A surface that mixes opposite charges with nonpolar side chains poses a double problem: a partner must cover the greasy parts while satisfying the polar groups beside them. The target here, a DUF4258 domain-containing protein from an Armatimonadota bacterium, presents such a surface to a 93-residue minibinder. All structures and binding outcomes below are computer predictions, not measurements.

Target sequence: MTMPLIDHIQALARQGQVEWSSHARQKCYRHNINPDAVINAIASGCELVENYPDDPRGHSCLVLTFEAGVRPLHVVLGVADPSRLVIITVYEPDPHQWIDWRVRRK

Starting binder: QPIPGLRAMEEDDVKNMFKGLAKAAGEDLSDDEIDDLVDVVKGEKELTKKAKKNLKKLLKKLSKKTIKKIFKEHVGDYGFDALPKELKKLANQ

At the outset, a loop near the binder's N-terminus lies against the target's Tyr52, Val76, Thr89 and Tyr91, flanked by salt bridges to target Glu50 and Lys27. Each variant makes substitutions in the parent, the best binder so far.

## Variant 1: Asp13Pro + Leu83Gln

Asp13, in the binder's first helix, forms a salt bridge with target Lys27; Leu83, in the fifth, grazes target Pro56. Checked in silico, the pair looks like a large downgrade. No reliable pose emerges. Proline removes a charge and can disrupt a helix, but this variant alone cannot assign the blame.

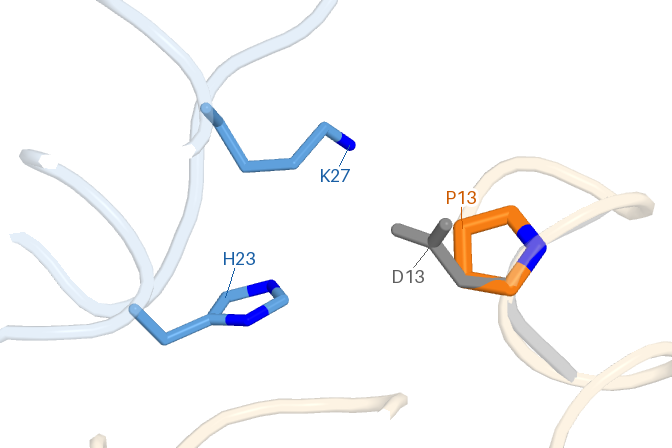
Asp13Pro, laid onto the parent's pose near target His23 and Lys27, with the old side chain gray, the new one orange and target residues blue. Only one of the repeated predictions is pictured each time, with dashes for its possible hydrogen bonds; the text counts only contacts that most of the models share.

## Variant 2: Glu10Phe

The binder's loop residue Glu10 pairs with target Lys27 and rests against Tyr91. Once it becomes phenylalanine, the predicted grip is far looser, and the binder has no dependable placement. A ring might suit the tyrosine, but it probably cannot make up for the lost carboxylate beside the lysine.

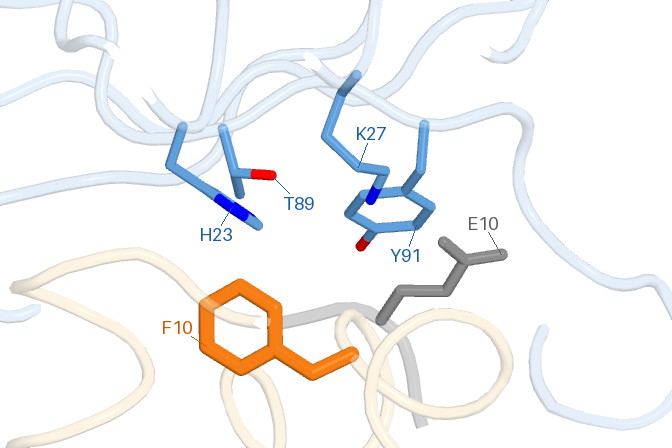
Glu10Phe, with target His23, Lys27, Thr89 and Tyr91.

## Variant 3: Leu83Gln

Here Leu83, with its marginal contact to target Pro56, changes alone. Judged against the parent, the modelled hold is much firmer, and Leu83Gln is carried forward.

Gln83 lies against target Arg57, which binder Ala82 releases, while binder Asp77 gains contacts with target Ser21 and Ser22, including a hydrogen bond to the latter's backbone. An amide plausibly suits this polar edge better than leucine and lets the neighboring loop settle. The result also implicates Asp13Pro in the first variant's loss.

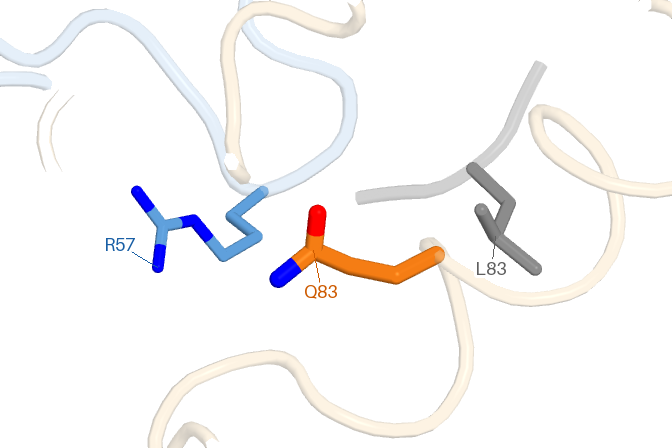
Leu83Gln, with target Arg57.

## Variant 4: Lys42Tyr + Asp77Tyr

Lys42, in the binder's second helix, sits near the like-charged target Arg104. The loop residue Asp77 touches target Ser21 and hydrogen-bonds to the backbone of Ser22 and His23. In silico, the two tyrosines look like a major step down.

The pose shifts: Tyr42 hardly reaches Arg104, and Tyr77 moves to target Arg57, displacing the contact made by binder Gln83. Losing the aspartate's hydrogen bonds may outweigh any relief from repulsion, though the substitutions are not separated.

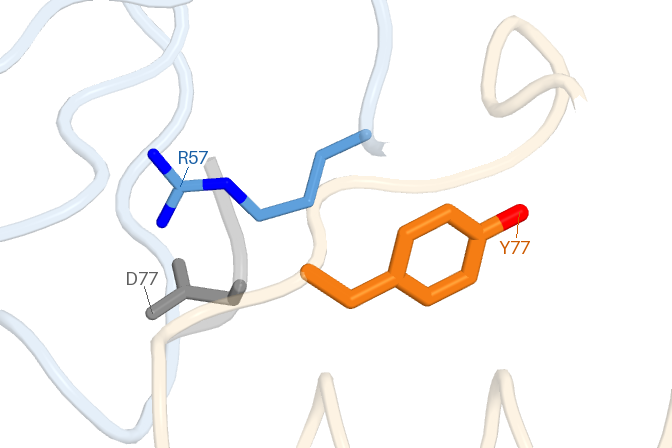
Asp77Tyr, with target Arg57 and the parent laid onto the new pose.

## Variant 5: Glu10Asp

This substitution shortens the acid that meets target Lys27 and Tyr91. With it, the binder is expected to grip about as tightly as the parent, which is retained. Asp10 preserves both contacts. Read beside Glu10Phe, this suggests that charge matters more here than exact reach.

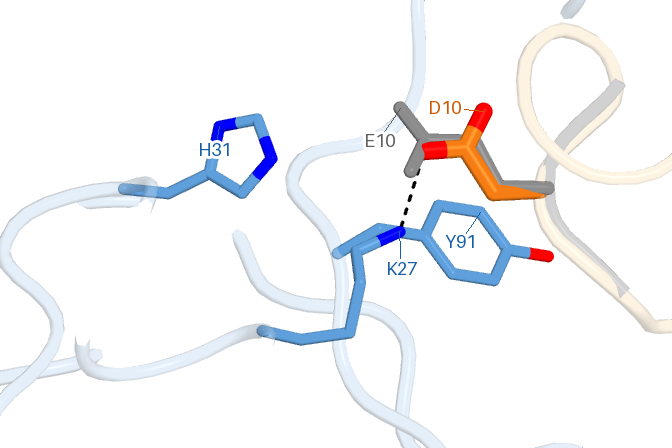
Glu10Asp, with target Lys27, His31 and Tyr91.

## Variant 6: Glu11Asp + Asp77Pro

Glu11, in the first helix, leans on target Gln97, while Asp77 engages the backbone of target Ser22 and His23. Against the parent, the computed hold is looser. Asp11 adds a hydrogen bond to Gln97, but Pro77 only brushes its neighbors. Proline's side chain cannot accept hydrogen bonds, making it the likelier cause.

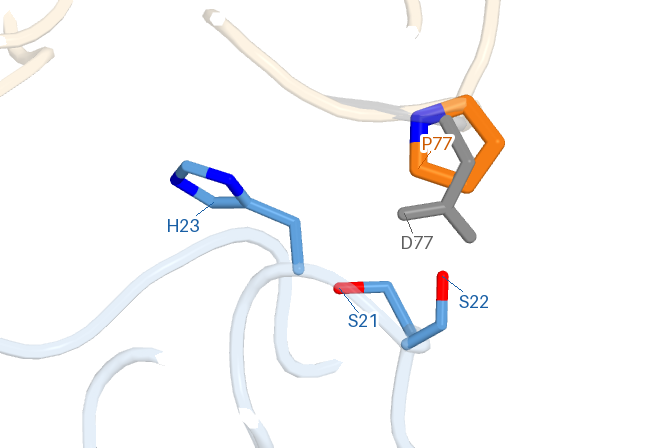
Asp77Pro, with target Ser21, Ser22 and His23.

## Variant 7: Ala8Phe

Ala8, in the binder's N-terminal loop, nestles against target Tyr52 and Val76, and its backbone hydrogen-bonds to Tyr91. The prediction for phenylalanine is a steep downgrade.

Phe8 touches target Tyr52 and Asp55 but gives up Val76 and the backbone bond. Binder Asp77 also loses target Ser21 and Ser22. The ring seems too large to let the loop sit as before.

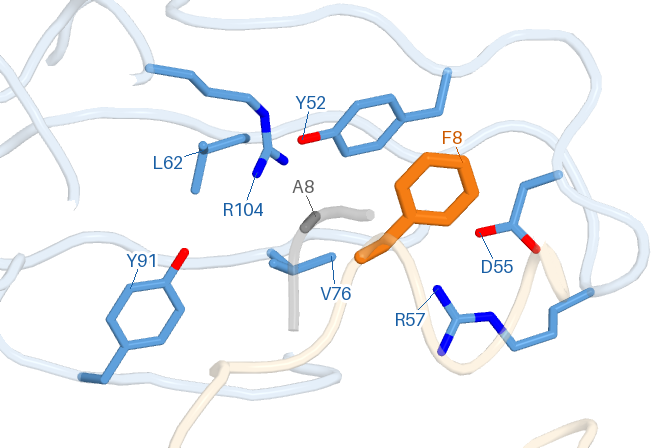
Ala8Phe, with target residues including Tyr52, Asp55, Val76 and Tyr91.

## Variant 8: Ala8Tyr

The same alanine, beside target Tyr52 and Val76, now receives a ring with a hydroxyl. Once this is made, the modelled grip is much weaker than the parent's.

Tyr8 keeps the backbone bond, touches target Ile88 and hydrogen-bonds to Asp55 and Arg57. However, binder Pro4 and Arg7 lose target Tyr52, and binder Met9 loses Ile88. The bulky residue apparently makes its contacts at its neighbors' expense.

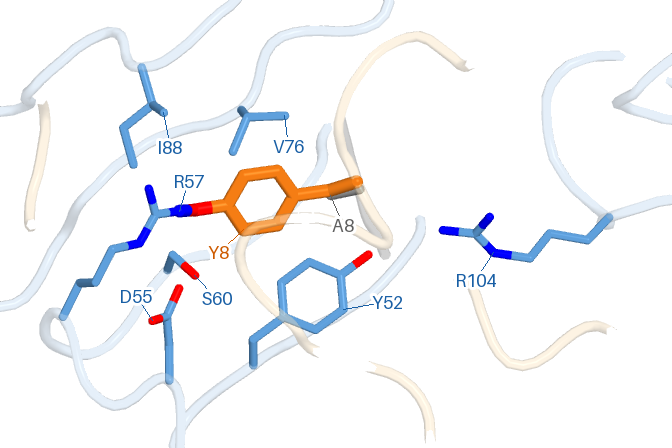
Ala8Tyr, with target residues including Tyr52, Asp55, Arg57 and Ile88.

## Variant 9: Tyr78Met + Gly79Val

In the loop before the binder's fifth helix, Tyr78 covers target Arg57, Val86 and Ile88, while Gly79 skims Arg57. Relative to the parent, the predicted hold is far looser.

Met78 reaches target Ser21 and Val86, Val79 finds no lasting partner, and binder Asp77 loses its bond to target His23. Both the missing ring and a stiffer backbone could contribute.

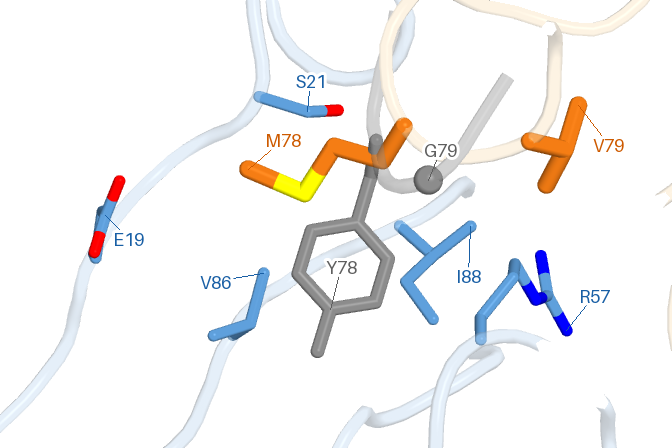
Tyr78Met + Gly79Val, with target residues including Ser21, Arg57, Val86 and Ile88.

## Variant 10: Tyr78Met

Now Tyr78 alone is replaced, at its seat on target Arg57, Val86 and Ile88. Checked computationally, this looks like a downgrade.

Met78 again trades Arg57 and Ile88 for Ser21, and binder Asp77 slips from target Ser21 and Ser22. A flat ring probably spans the arginine and the aliphatic residues better than a flexible chain. The milder loss suggests that Gly79Val carries its own cost.

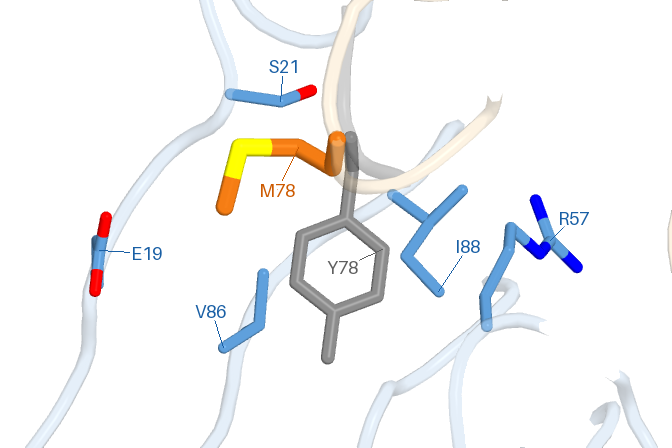
Tyr78Met, with target residues including Ser21, Arg57, Val86 and Ile88.

## Variant 11: Gly5Gln + Arg7Lys

In the N-terminal loop, Gly5 lightly touches target Asp55 and Arg57. Arg7 forms a salt bridge with target Glu50, lies against Tyr52 and Arg104, and bonds to Arg104 through its backbone. With both replaced, the binder is predicted to grip more loosely.

Gln5 meets target Pro56 and Arg57, while Lys7 keeps Arg104 but loses Glu50 and Tyr52. Positive charge alone may not replace arginine's reach and flat guanidinium, although Gln5 could share responsibility.

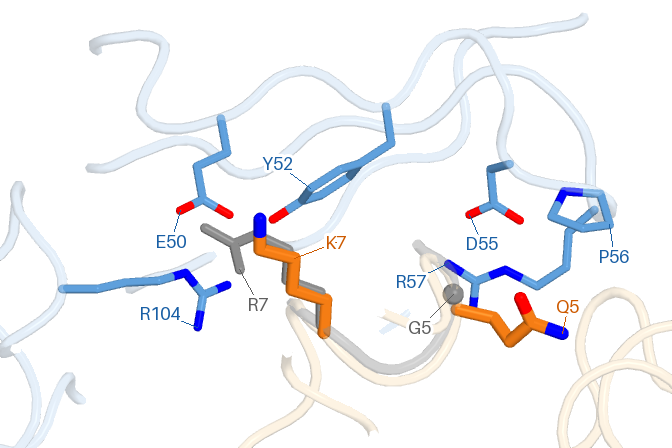
Gly5Gln + Arg7Lys, with target residues including Glu50, Tyr52, Arg57 and Arg104.

## Variant 12: Glu44Asp + Glu86Ile

The binder's loop residue Glu44 pairs with target Arg104, and Glu86, in the fifth helix, rests on target Pro56. Compared with the parent, the modelled hold is weaker.

Asp44 loses steady contact, presumably falling short, while Ile86 touches Pro56 and Arg57. Binder Ala8 also leaves target Val76. Either the broken salt bridge or a branched hydrocarbon at a polar edge could be responsible.

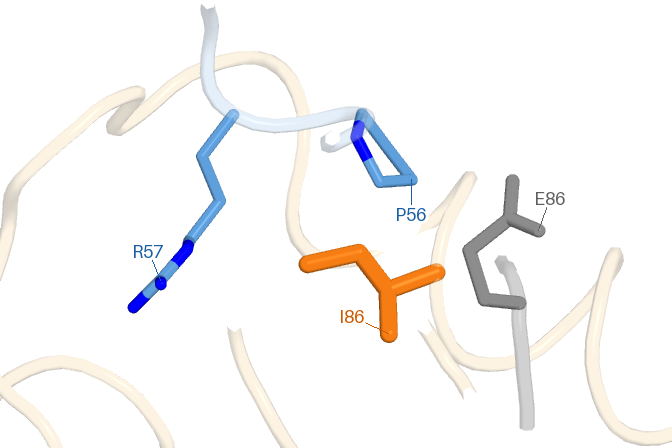
Glu86Ile, with target Pro56 and Arg57.

## Variant 13: Gly5Arg + Arg7Asp

Gly5 lies just within reach of target Asp55 and Arg57, and Arg7 pairs with Glu50. In silico, this rearrangement of charge looks like a large downgrade.

Arg5 gains a salt bridge to Asp55 but approaches the positive Arg57, and Asp7 faces the negative Glu50. Binder Ala8 and Met9 lose target Val76 and Ile88, respectively. The new repulsions plausibly unsettle the whole loop.

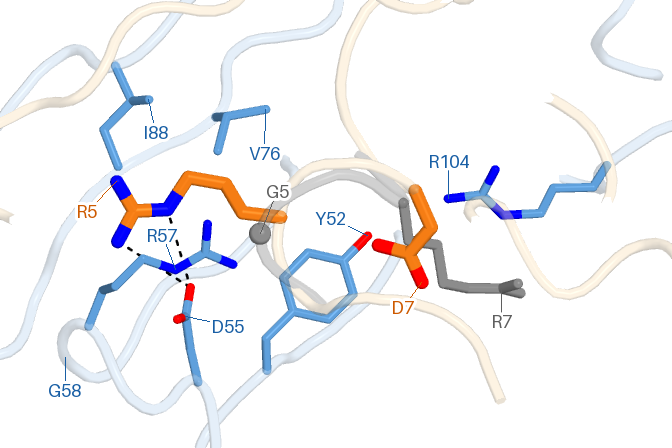
Gly5Arg + Arg7Asp, with target residues including Tyr52, Asp55, Arg57 and Arg104.

## Variant 14: Glu11Arg + His74Phe

Glu11 rests against target Gln97, and His74, in the binder's fourth helix, only grazes target His23. Once both are changed, the expected grip is tighter, and this variant becomes the parent.

Arg11 and Phe74 keep much the same contacts as their predecessors. Elsewhere, binder Pro4 trades target Tyr52 for Asp54, and binder Ala8 trades Val76 for Leu62. These small shifts do not explain the gain, and neither substitution can be credited alone.

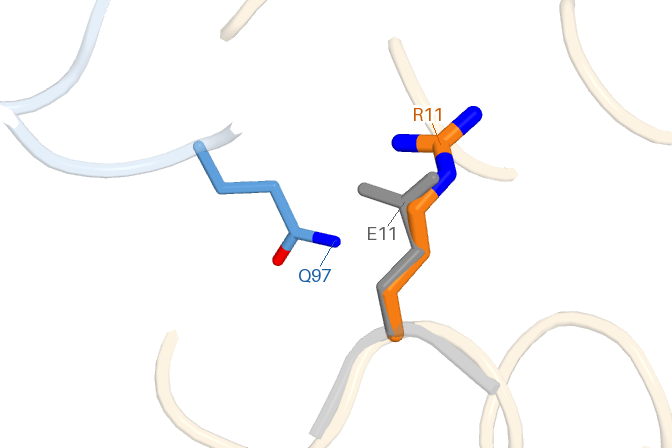
Glu11Arg, with target Gln97.

## Variant 15: Ala8Arg + Glu86Asp

Ala8 now sits against target Tyr52 and Leu62, still bonded to Tyr91 through its backbone, while Glu86 touches target Pro56. Judged against the new parent, the predicted hold is far looser.

Arg8 gains a salt bridge to target Asp55 and a hydrogen bond to Ser60 but loses the backbone bond. Asp86 disengages, and binder Met9 leaves target Ile88. Crowding at position 8 would echo the aromatic variants, though Asp86 may contribute.

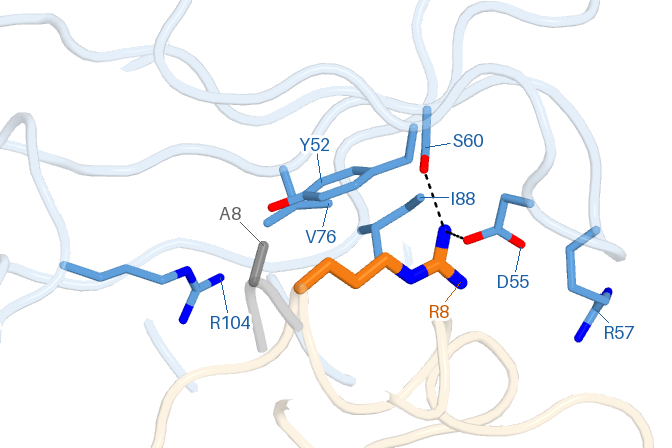
Ala8Arg, with target residues including Tyr52, Asp55, Ser60 and Ile88.

## Variant 16: Ala8Asn

A compact amide replaces the methyl group beside target Tyr52 and Leu62. Checked in silico, it looks like a wash, so the parent stays.

Asn8 keeps the bond to target Tyr91 and adds hydrogen bonds to Asp55, Arg57 and Ser60. Meanwhile binder Gly5, Glu10 and Glu44 lose polar contacts with target Arg57, His31 and Arg104, respectively. Asparagine seems small enough to fit, with gains and losses roughly cancelling.

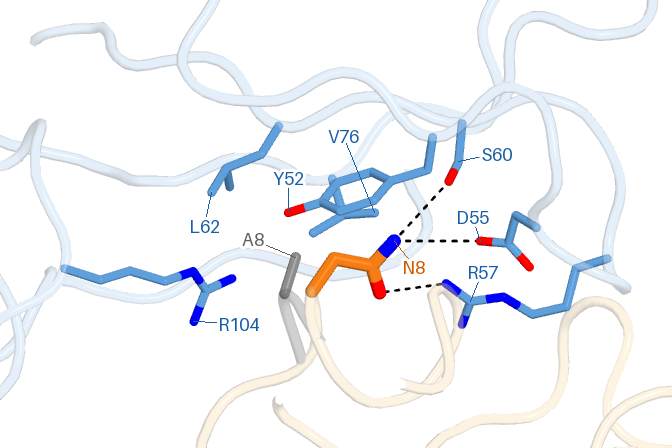
Ala8Asn, with target residues including Tyr52, Asp55, Arg57 and Ser60.

## Variant 17: Ala8Val + Glu44Asp

Ala8 contacts target Tyr52, Leu62 and Tyr91, and Glu44 pairs with Arg104. With both substitutions, the computed grip is about the same, and neither is kept.

Val8 touches Tyr52 and Val76 without the backbone bond, Asp44 disengages, and binder Arg7 gains a hydrogen bond to Tyr52. Side-chain size thus seems to explain position 8 better than that backbone bond does. The Glu44 salt bridge also appears dispensable here, casting some suspicion on Glu86Ile in variant 12.

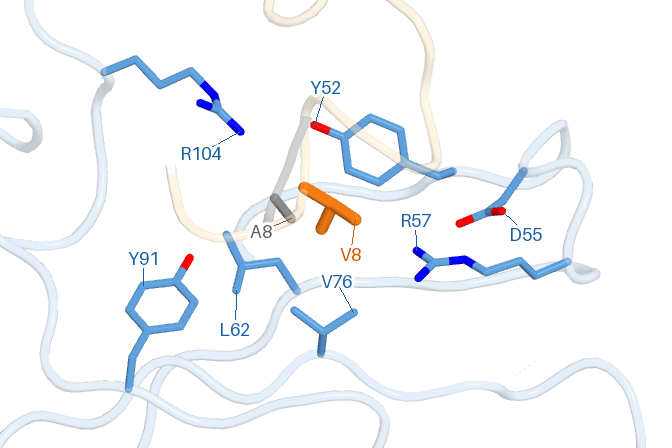
Ala8Val, with target residues including Tyr52, Leu62, Val76 and Tyr91.

## What the target asks of a binder

The best design is variant 14, carrying Glu11Arg + His74Phe + Leu83Gln. It is predicted to bind far better than the starting design, with a confidently modelled interface.

Final binder: QPIPGLRAMERDDVKNMFKGLAKAAGEDLSDDEIDDLVDVVKGEKELTKKAKKNLKKLLKKLSKKTIKKIFKEFVGDYGFDAQPKELKKLANQ

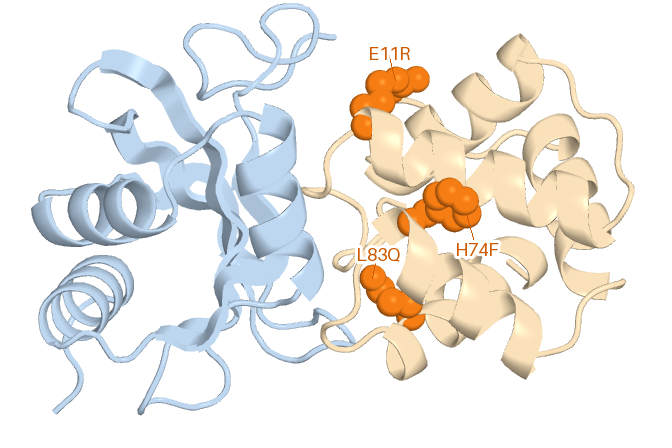
The final complex, with the target pale blue, the binder pale orange and side chains that differ from the start as orange spheres.

The predictions favor two anchoring segments. In the first, binder Arg7 pairs with target Glu50, a small residue at position 8 (alanine, asparagine or valine) fits beside target Tyr52, and binder Met9 covers target Val76, Ile88 and Thr89. An acid of either length at position 10 joins binder Asp13 at target Lys27.

In the second, binder Asp77 bonds to the backbone of target Ser22 and His23, and aromatic Tyr78 spans target Arg57, Val86 and Ile88, with glycine following it. Glutamine is favored over leucine at position 83, while Arg11 and Phe74 are supported only as a pair.

The predictions disfavor bulk at position 8, phenylalanine at 10, methionine at 78 and probably proline at 13. Less certainly, since they come from paired substitutions, they argue against giving up Arg7 or Asp77. New hydrogen bonds and salt bridges appear to be worth little on this surface when they dislodge the contacts around them.